Designing a minibinder against Limnobacter holo-ACP synthase

A phenylalanine marked this site, its ring lying in a greasy patch bordered by charged side chains. It belonged to our target, holo-ACP synthase from Limnobacter, and we approached it with a 79-residue minibinder. All structures and binding effects here were computed, so however plausible they seem, they remain predictions.

The target sequence: MMNIPRLVGIGCDLVDTQRIEKSMQSLGDPFIRRILTPLEYNEYVVRSSKSWQRGVLFVASRFAAKEALSKALGTGVGEKLSFQDVSVLNLDSGKPVFEFSATWLSRAEHDQLNAEVSLSDTDHLAMAMVVVVRTAQ

The starting binder: MLATDDELEEALERVAEYLRDDGMSQEDTDDAVLDIWLHNWHNGLSVEHLQDVVDFVDERAGRGPGSITLEDVREELRR

In silico complex, binder last:
Amino acid sequence: MMNIPRLVGIGCDLVDTQRIEKSMQSLGDPFIRRILTPLEYNEYVVRSSKSWQRGVLFVASRFAAKEALSKALGTGVGEKLSFQDVSVLNLDSGKPVFEFSATWLSRAEHDQLNAEVSLSDTDHLAMAMVVVVRTAQ
Amino acid sequence: MLATDDELEEALERVAEYLRDDGMSQEDTDDAVLDIWLHNWHNGLSVEHLQDVVDFVDERAGRGPGSITLEDVREELRR
């Protein structure tokens, strides 16, 4: 009898990009650095150098992804999941993936957890959908 | 009832000013401001509750240099 992956949870989040843009303008770099890990911030700089709106969408999409992940985990951001515990990176194909910090991965309750994310956006909305599964018992 | 984005921005500027004038580091001031912002994003803050936070910071910062900490702001936010 083979073990079957178990669904832990799903989460989604919609983020108004204009609200993120306003906050980026008023709160500046500290706001961006609160949401983004250093790895993500490096990519943010590249994207924002191409256009301001690409930077806004990048920040909004990562915020949405981390909110959706916290919902899938059932924890809420700030208690068991920090914005700095996870990066949302892109593979060469453009596929978004989560990369978790070593500290987060070291916790026993996170053993065998796998998370997948899908992102979509318009000029006005960033959306993320996250599925979390446990691959072994 | 719920604070608008403009009302939030104005309040955050006042909080930052009071905390910096009290001698709080820029890093801790940024963290306090961002903690308020995130609380509003998740829960919403009424205009009244937002004003209560501003008044708390103003009163505590007015007691003299170093009289308010980042944790004091966080505790008030959770009330």
């Amino acid at each position: 009898m083979m073990n079957i992956p178990r669904l832990v949870g799903i989460g989604c989040d919609l983020v108004d990009t204009q609200r993120i843009e306003k906050s980026m303008q008023s709160l500046g770099d500290p706001f961006i650095r609160r949401i983004l890990t250093p790895l993500e911030y490096n990519e943010y700089v590249v994207r924002s150098s191409k256009s301001w709106q690409r930077g806004v969408l990048f920040v909004a999409s990562r915020f949405a992804a981390k909110e959706a992940l916290s919902k899938a985990l059932g924890t809420g951001v700030g208690e068991k999941l920090s914005f700095q515990d996870v990066s949302v990176l892109n593979l060469d194909s453009g596929k978004p993936v989560f990369e978790f910090s070593a500290t987060w991965l070291s916790r026993a309750e996170h053993d065998q957890l796998n998370a997948e994310v899908s992102l979509s956006d318009t000029d006005h909305l960033a959306m993320a959908m996250v599925v979390v599964v446990r691959t072994a018992q | 009832m719920l604070a608008t984005d403009d009302e939030l921005e104005e309040a955050l500027e006042r909080v930052a000013e009071y905390l910096r004038d009290d001698g709080m580091s820029q890093e801790d001031t940024d963290d306090a401001v961002l903690d308020i912002w995130l609380h509003n994003w998740h829960n919403g803050l009424s205009v009244e509750h937002l004003q209560d936070v501003v008044d708390f910071v103003d009163e505590r910062a007015g007691r003299g240099p170093g009289s308010i900490t980042l944790e004091d702001v966080r505790e008030e936010l959770r009330r």

That phenylalanine was the target's F63. The binder's second helix laid L34, W37, L38 and W41 across the patch around it, while the acidic first helix faced the target's R19 and K22. Each variant was built on the best design so far, the working design, and compared with it.

Variant 1. D22->G/H42->R probably left the binder holding the target more tightly, by prediction. The binder's H42 had hydrogen-bonded to the target's E67, and arginine made this a salt bridge. Binder position 22 had no steady contact before or after. The charge pair was the likelier explanation, though it was not isolated. Both substitutions entered the working design.

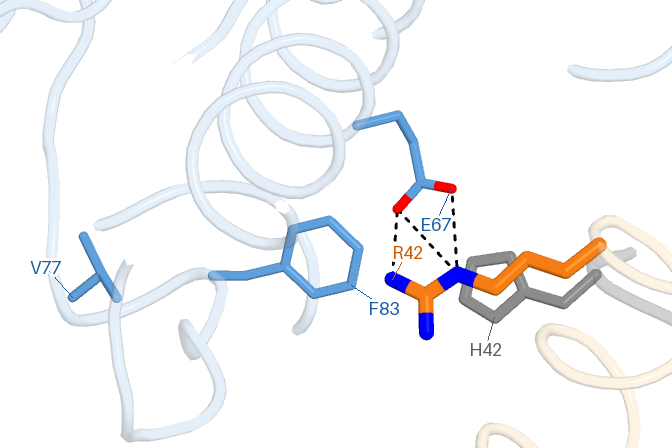
H42->R near the target's E67, V77 and F83, with the old side chain gray, the new one orange and target residues blue. Dashes in these pictures mark polar contacts in a single prediction; some don't hold up in repeat predictions, and the text doesn't count them.

Variant 2. As a result of L34->I/D35->Y, predicted affinity fell. Isoleucine kept the leucine's contacts with the target's P30, F31 and R34. Tyrosine, however, gave up the aspartate's salt bridge to R34 and found no lasting partner, which suggested that this arginine favored an acidic neighbor.

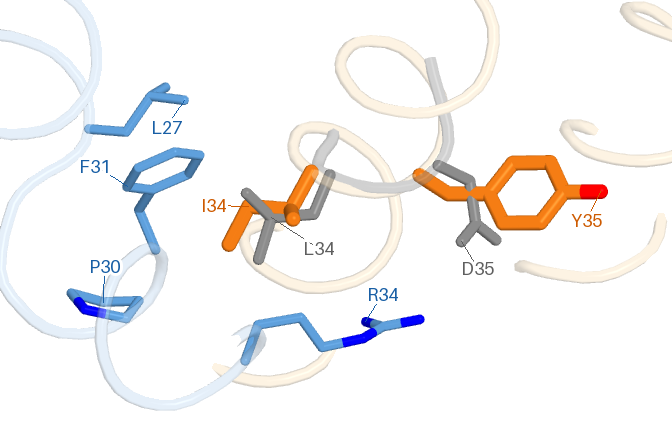
L34->I/D35->Y beside the target's L27, P30, F31 and R34.

Variant 3. With D31->N/L34->A, recognition of the target was expected to deteriorate sharply. Asparagine turned a glancing contact with the target's R34 into a backbone hydrogen bond, but the short alanine lost the target's P30 and F31. The binder's R74 also came close to R34, positive against positive. Lost packing and repulsion may both have contributed.

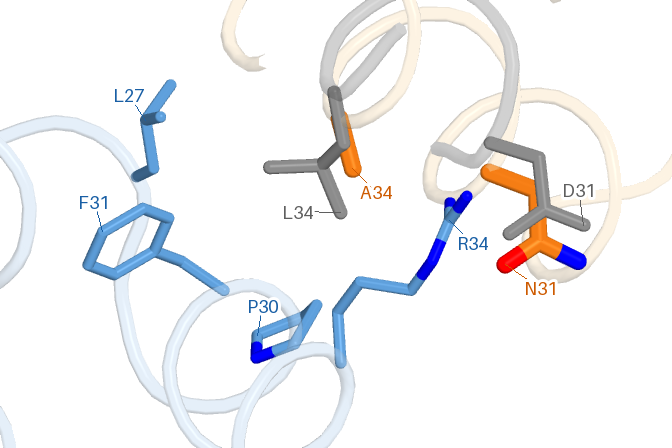
D31->N/L34->A with the target's L27, P30, F31 and R34.

Variant 4. The modelled interaction between the target and the E9->K/L38->W variant suffered badly. Lysine at binder position 9 still touched the target's S26 but could not form the glutamate's salt bridge with K22, and the binder's D5 and D6 lost that target lysine too. Tryptophan retained the leucine's partners, the target's F63 and F83, so the charge reversal was the more visible problem.

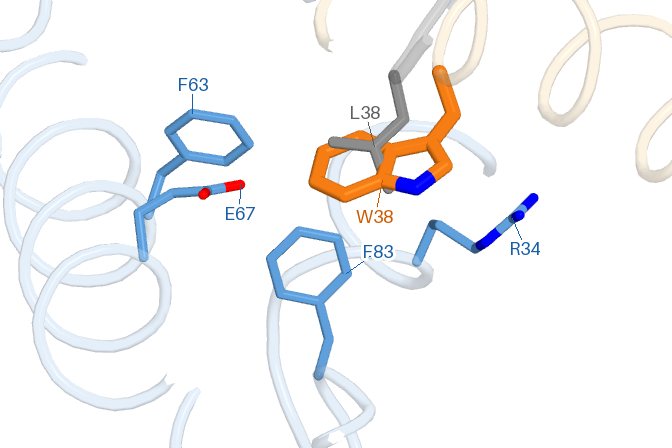
L38->W among the target's R34, F63, E67 and F83.

Variant 5. D5->E/L38->N probably left the binder far weaker, the prediction yielding no reliable arrangement of the complex. Previously, the binder's D5 had paired with the target's R19 and leaned on K22, while L38 had rested against F63 and F83. A polar amide would be expected to suit those rings poorly, but there were no dependable new contacts to check.

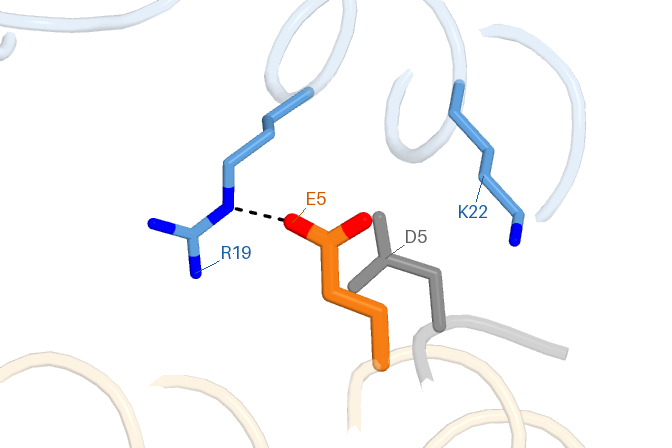
D5->E near the target's R19 and K22.

Variant 6. D5->E/D31->P brought a large loss of predicted affinity, again without a trustworthy placement of the binder. The binder's D31 had only grazed the target's R34, but proline lacks a backbone amide hydrogen and may have distorted the second helix. Its effect could not be separated from the glutamate's.

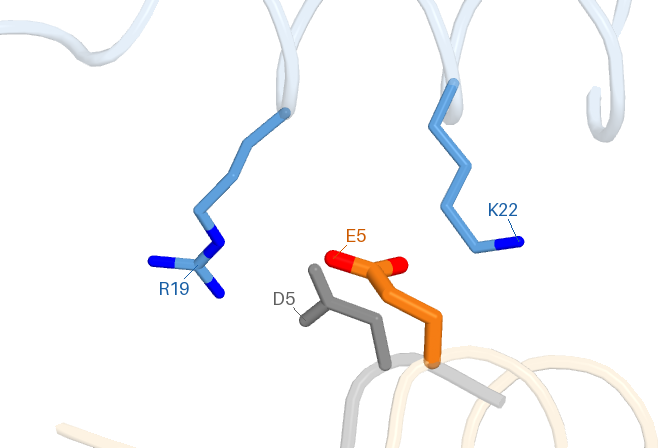
D5->E near the target's R19 and K22, with the variant laid onto the working design's pose.

Variant 7. Given D5->E/D30->F, recognition was predicted to worsen greatly. The glutamate kept the salt bridge to the target's R19 but no longer touched K22. Phenylalanine took over the aspartate's contact with the target's P30, while the binder's L34 lost that proline. These shifts hardly explained so large a drop. Every variant carrying D5->E fared very poorly, though none carried it alone.

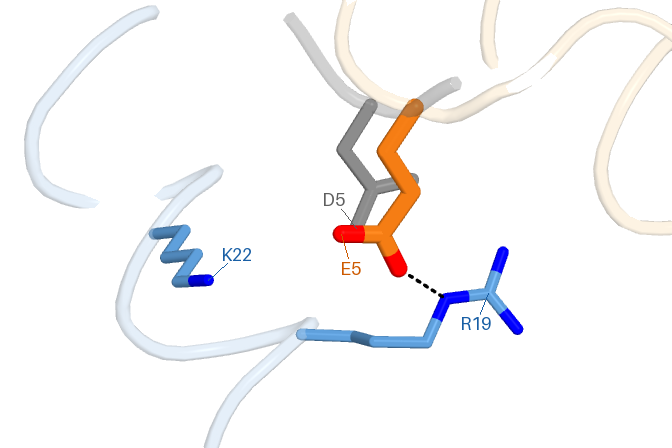
D5->E alongside the target's R19 and K22.

Variant 8. The computed interaction with the N40->Q/W41->F variant suffered severely. Binder position 40 merely brushed the target's R19 either way. W41 had covered the target's V15, R19, I20 and F63, and the smaller phenylalanine missed I20, while the binder's L34 slipped off P30. Perhaps filling this spot took the full indole ring.

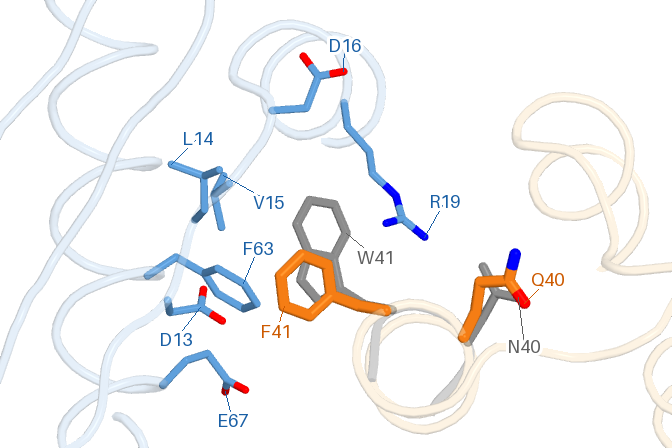
N40->Q/W41->F with the target's D13 through D16, R19, F63 and E67.

Variant 9. L38->E/W41->R was predicted to leave the binder gripping much less tightly, and no credible complex emerged. Both original side chains had packed against the target's F63 and its neighbors. Charged groups are costly to pull out of water, so they were probably ill suited to this greasy surface.

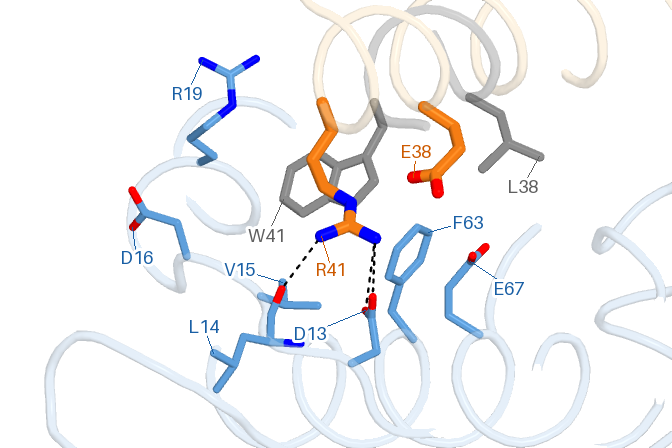
L38->E/W41->R with the target's D13 through D16, R19, F63 and E67.

Variant 10. As a result of L34->M/R42->T, much of the modelled affinity was lost. Methionine held the target's F31 and R34 but let go of P30. The short, neutral threonine made no steady contact in place of the arginine's salt bridge to the target's E67. This fitted a useful role for that bridge, without isolating it.

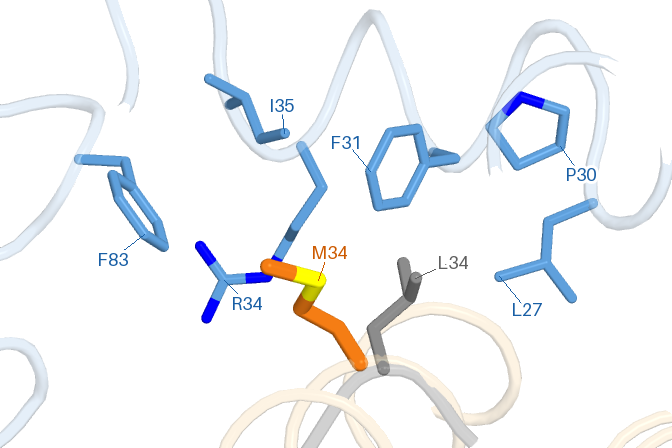
L34->M among the target's L27, P30, F31, R34, I35 and F83.

Variant 11. Under L12->M/L34->Y, recognition was expected to decline. Methionine settled against the target's L27, which the leucine had scarcely reached. Tyrosine kept the target's F31 and R34 and traded P30 for I35, while the binder's L38 lost F83. The bulky ring may have nudged the helix out of its seat.

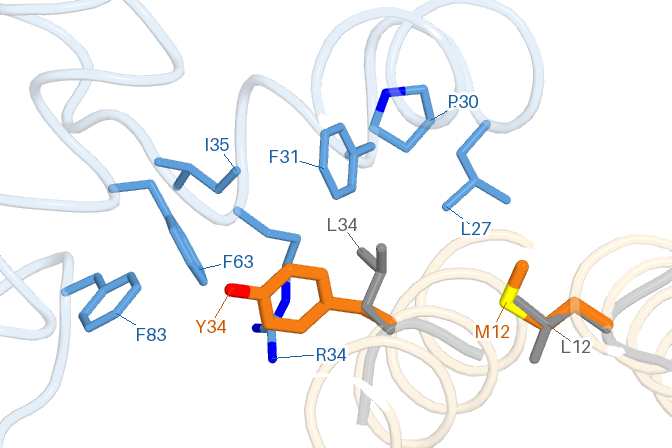
L12->M/L34->Y with the target's L27, P30, F31, R34, I35, F63 and F83.

Variant 12. The predicted interaction with the L12->V/W37->N variant suffered heavily. The binder's W37 had hydrogen-bonded to the target's S23 and packed against S23, L27, F31 and F63. Asparagine retained only L27, and valine at position 12 lost its faint contact with that residue. Elsewhere, salt bridges to the target's R19 and K22 broke, and the binder's R74 approached the like-charged R34. Removing the large ring apparently unsettled the wider interface.

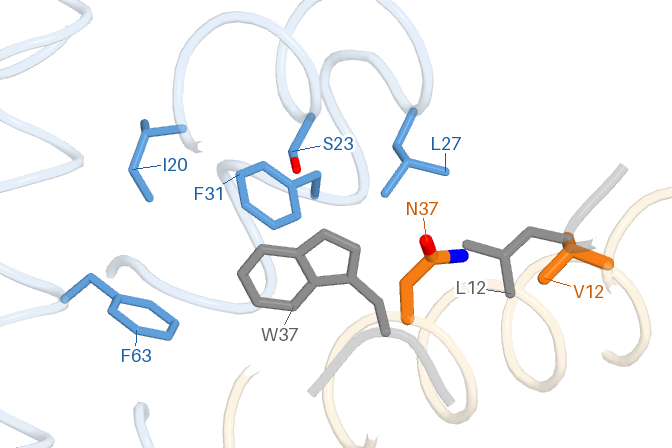
L12->V/W37->N beside the target's I20, S23, L27, F31 and F63.

Variant 13. D5->G/W37->Y probably left the binder less tightly attached in the model. Tyrosine preserved the hydrogen bond to the target's S23 and the packing on S23 and L27, but missed F31 and F63. Glycine gave up the target's R19 and K22, and the binder's D6 and L38 lost K22 and F83 respectively. The drop was smaller than in the asparagine variant, consistent with an aromatic ring doing part of tryptophan's job.

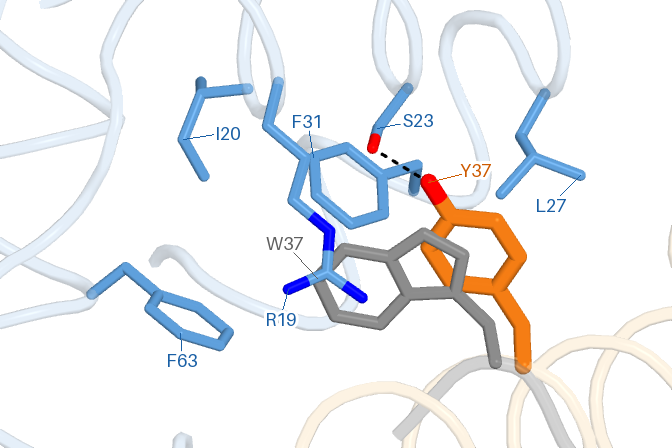
W37->Y among the target's R19, I20, S23, L27, F31 and F63.

Variant 14. Following L38->G/W41->Y, computed affinity fell steeply. Glycine had no side chain to offer the target's F63 and F83, and it also tends to destabilize helices. Tyrosine kept the target's V15 and F63, reached E67 and hydrogen-bonded to D13, but abandoned R19 and I20. The new polar contact did not appear to repay the missing packing.

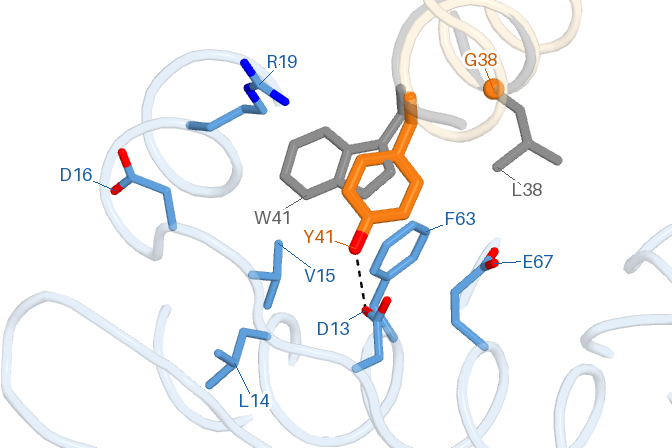
L38->G/W41->Y with the target's D13 through D16, R19, F63 and E67.

Variant 15. With E9->L/Q51->E, recognition was predicted to improve. Leucine surrendered the glutamate's salt bridge to the target's K22 and instead packed against K22, S26 and L27. The binder's D6 still paired with K22, while D5 shifted its packing from K22 to R19. Binder position 51 made no steady contact in either form. Nonpolar packing plausibly outweighed an exposed charge pair, though the glutamate at 51 could have helped indirectly. Both substitutions joined the working design.

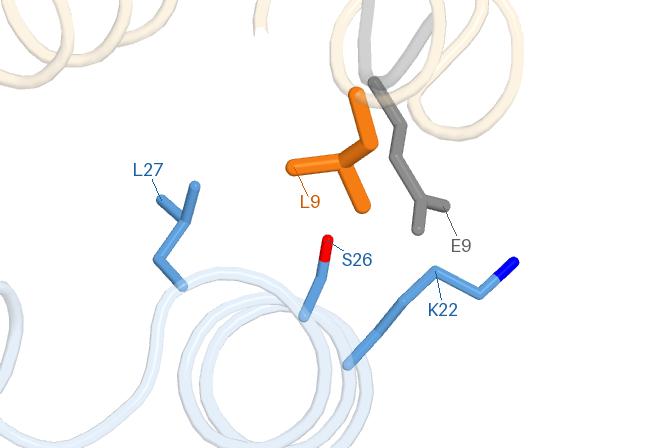
E9->L against the target's K22, S26 and L27.

Variant 16. The modelled interaction with the L9->D/L45->M variant suffered. Aspartate restored a salt bridge to the target's K22 but forfeited the leucine's packing on K22, S26 and L27. Position 45, in a binder loop, had no lasting contact before or after. Again, position 9 seemed better served by packing than by charge.

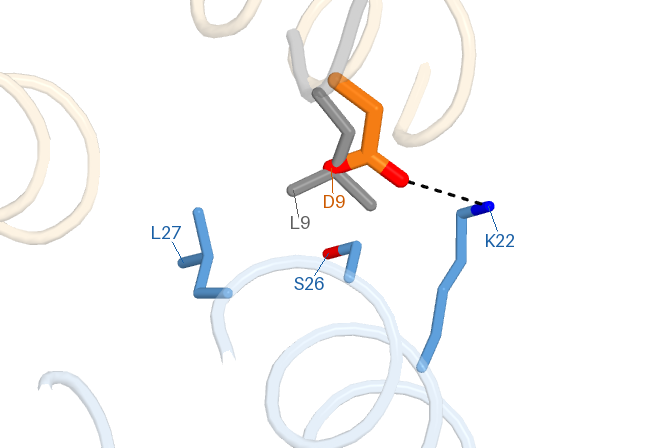
L9->D beside the target's K22, S26 and L27.

Variant 17. D30->I/W41->Y probably loosened the predicted binding. Isoleucine touched the target's P30 as aspartate had, but the binder's L34 lost it. Tyrosine hydrogen-bonded to the target's D13 and the backbone of L14, and packed on D13, V15, R19, F63 and E67. Like the phenylalanine and tyrosine tried here earlier, it missed I20, hinting that tryptophan's shape mattered more than extra hydrogen bonds.

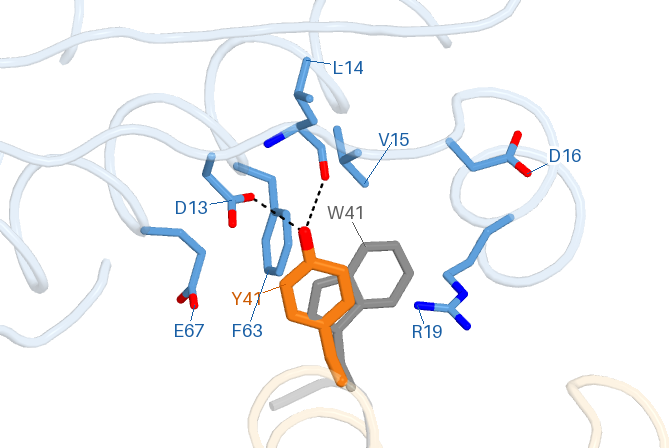
W41->Y with the target's D13 through D16, R19, F63 and E67.

The best design overall was variant 15, carrying E9->L/D22->G/H42->R/Q51->E. It was predicted to bind far better than the start, with a confidently modelled interface.

Its sequence: MLATDDELLEALERVAEYLRDGGMSQEDTDDAVLDIWLHNWRNGLSVEHLEDVVDFVDERAGRGPGSITLEDVREELRR

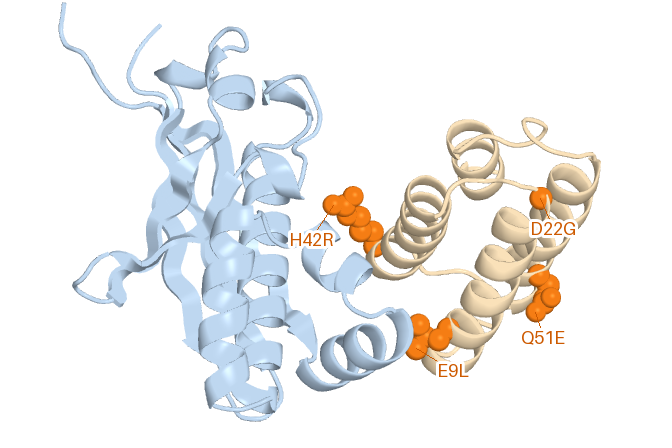
The whole final complex, with the target pale blue, the binder pale orange and side chains that differ from the start as orange spheres.

So what did this target want? Substitutions always came in pairs, making each preference an inference, but the predictions favored a nonpolar core on the binder's second helix. W37 spanned the target's I20, L27, F31 and F63 and hydrogen-bonded to S23, while W41 covered V15, R19, I20 and F63. Leucines flanked them, L34 against the target's P30 and F31, and L38 against F63 and F83. On the first helix, L9 extended the packing to the target's K22, S26 and L27.

Around that core, the predictions favored complementary charges: the binder's D5, D6 and D35 facing the target's R19, K22 and R34 respectively, and the binder's R42 facing E67. They argued against shrinking either tryptophan, putting polar residues or glycine in the core, placing proline in the second helix, lengthening or removing the side chain of the binder's D5, and bringing positive charge near the target's K22 or R34.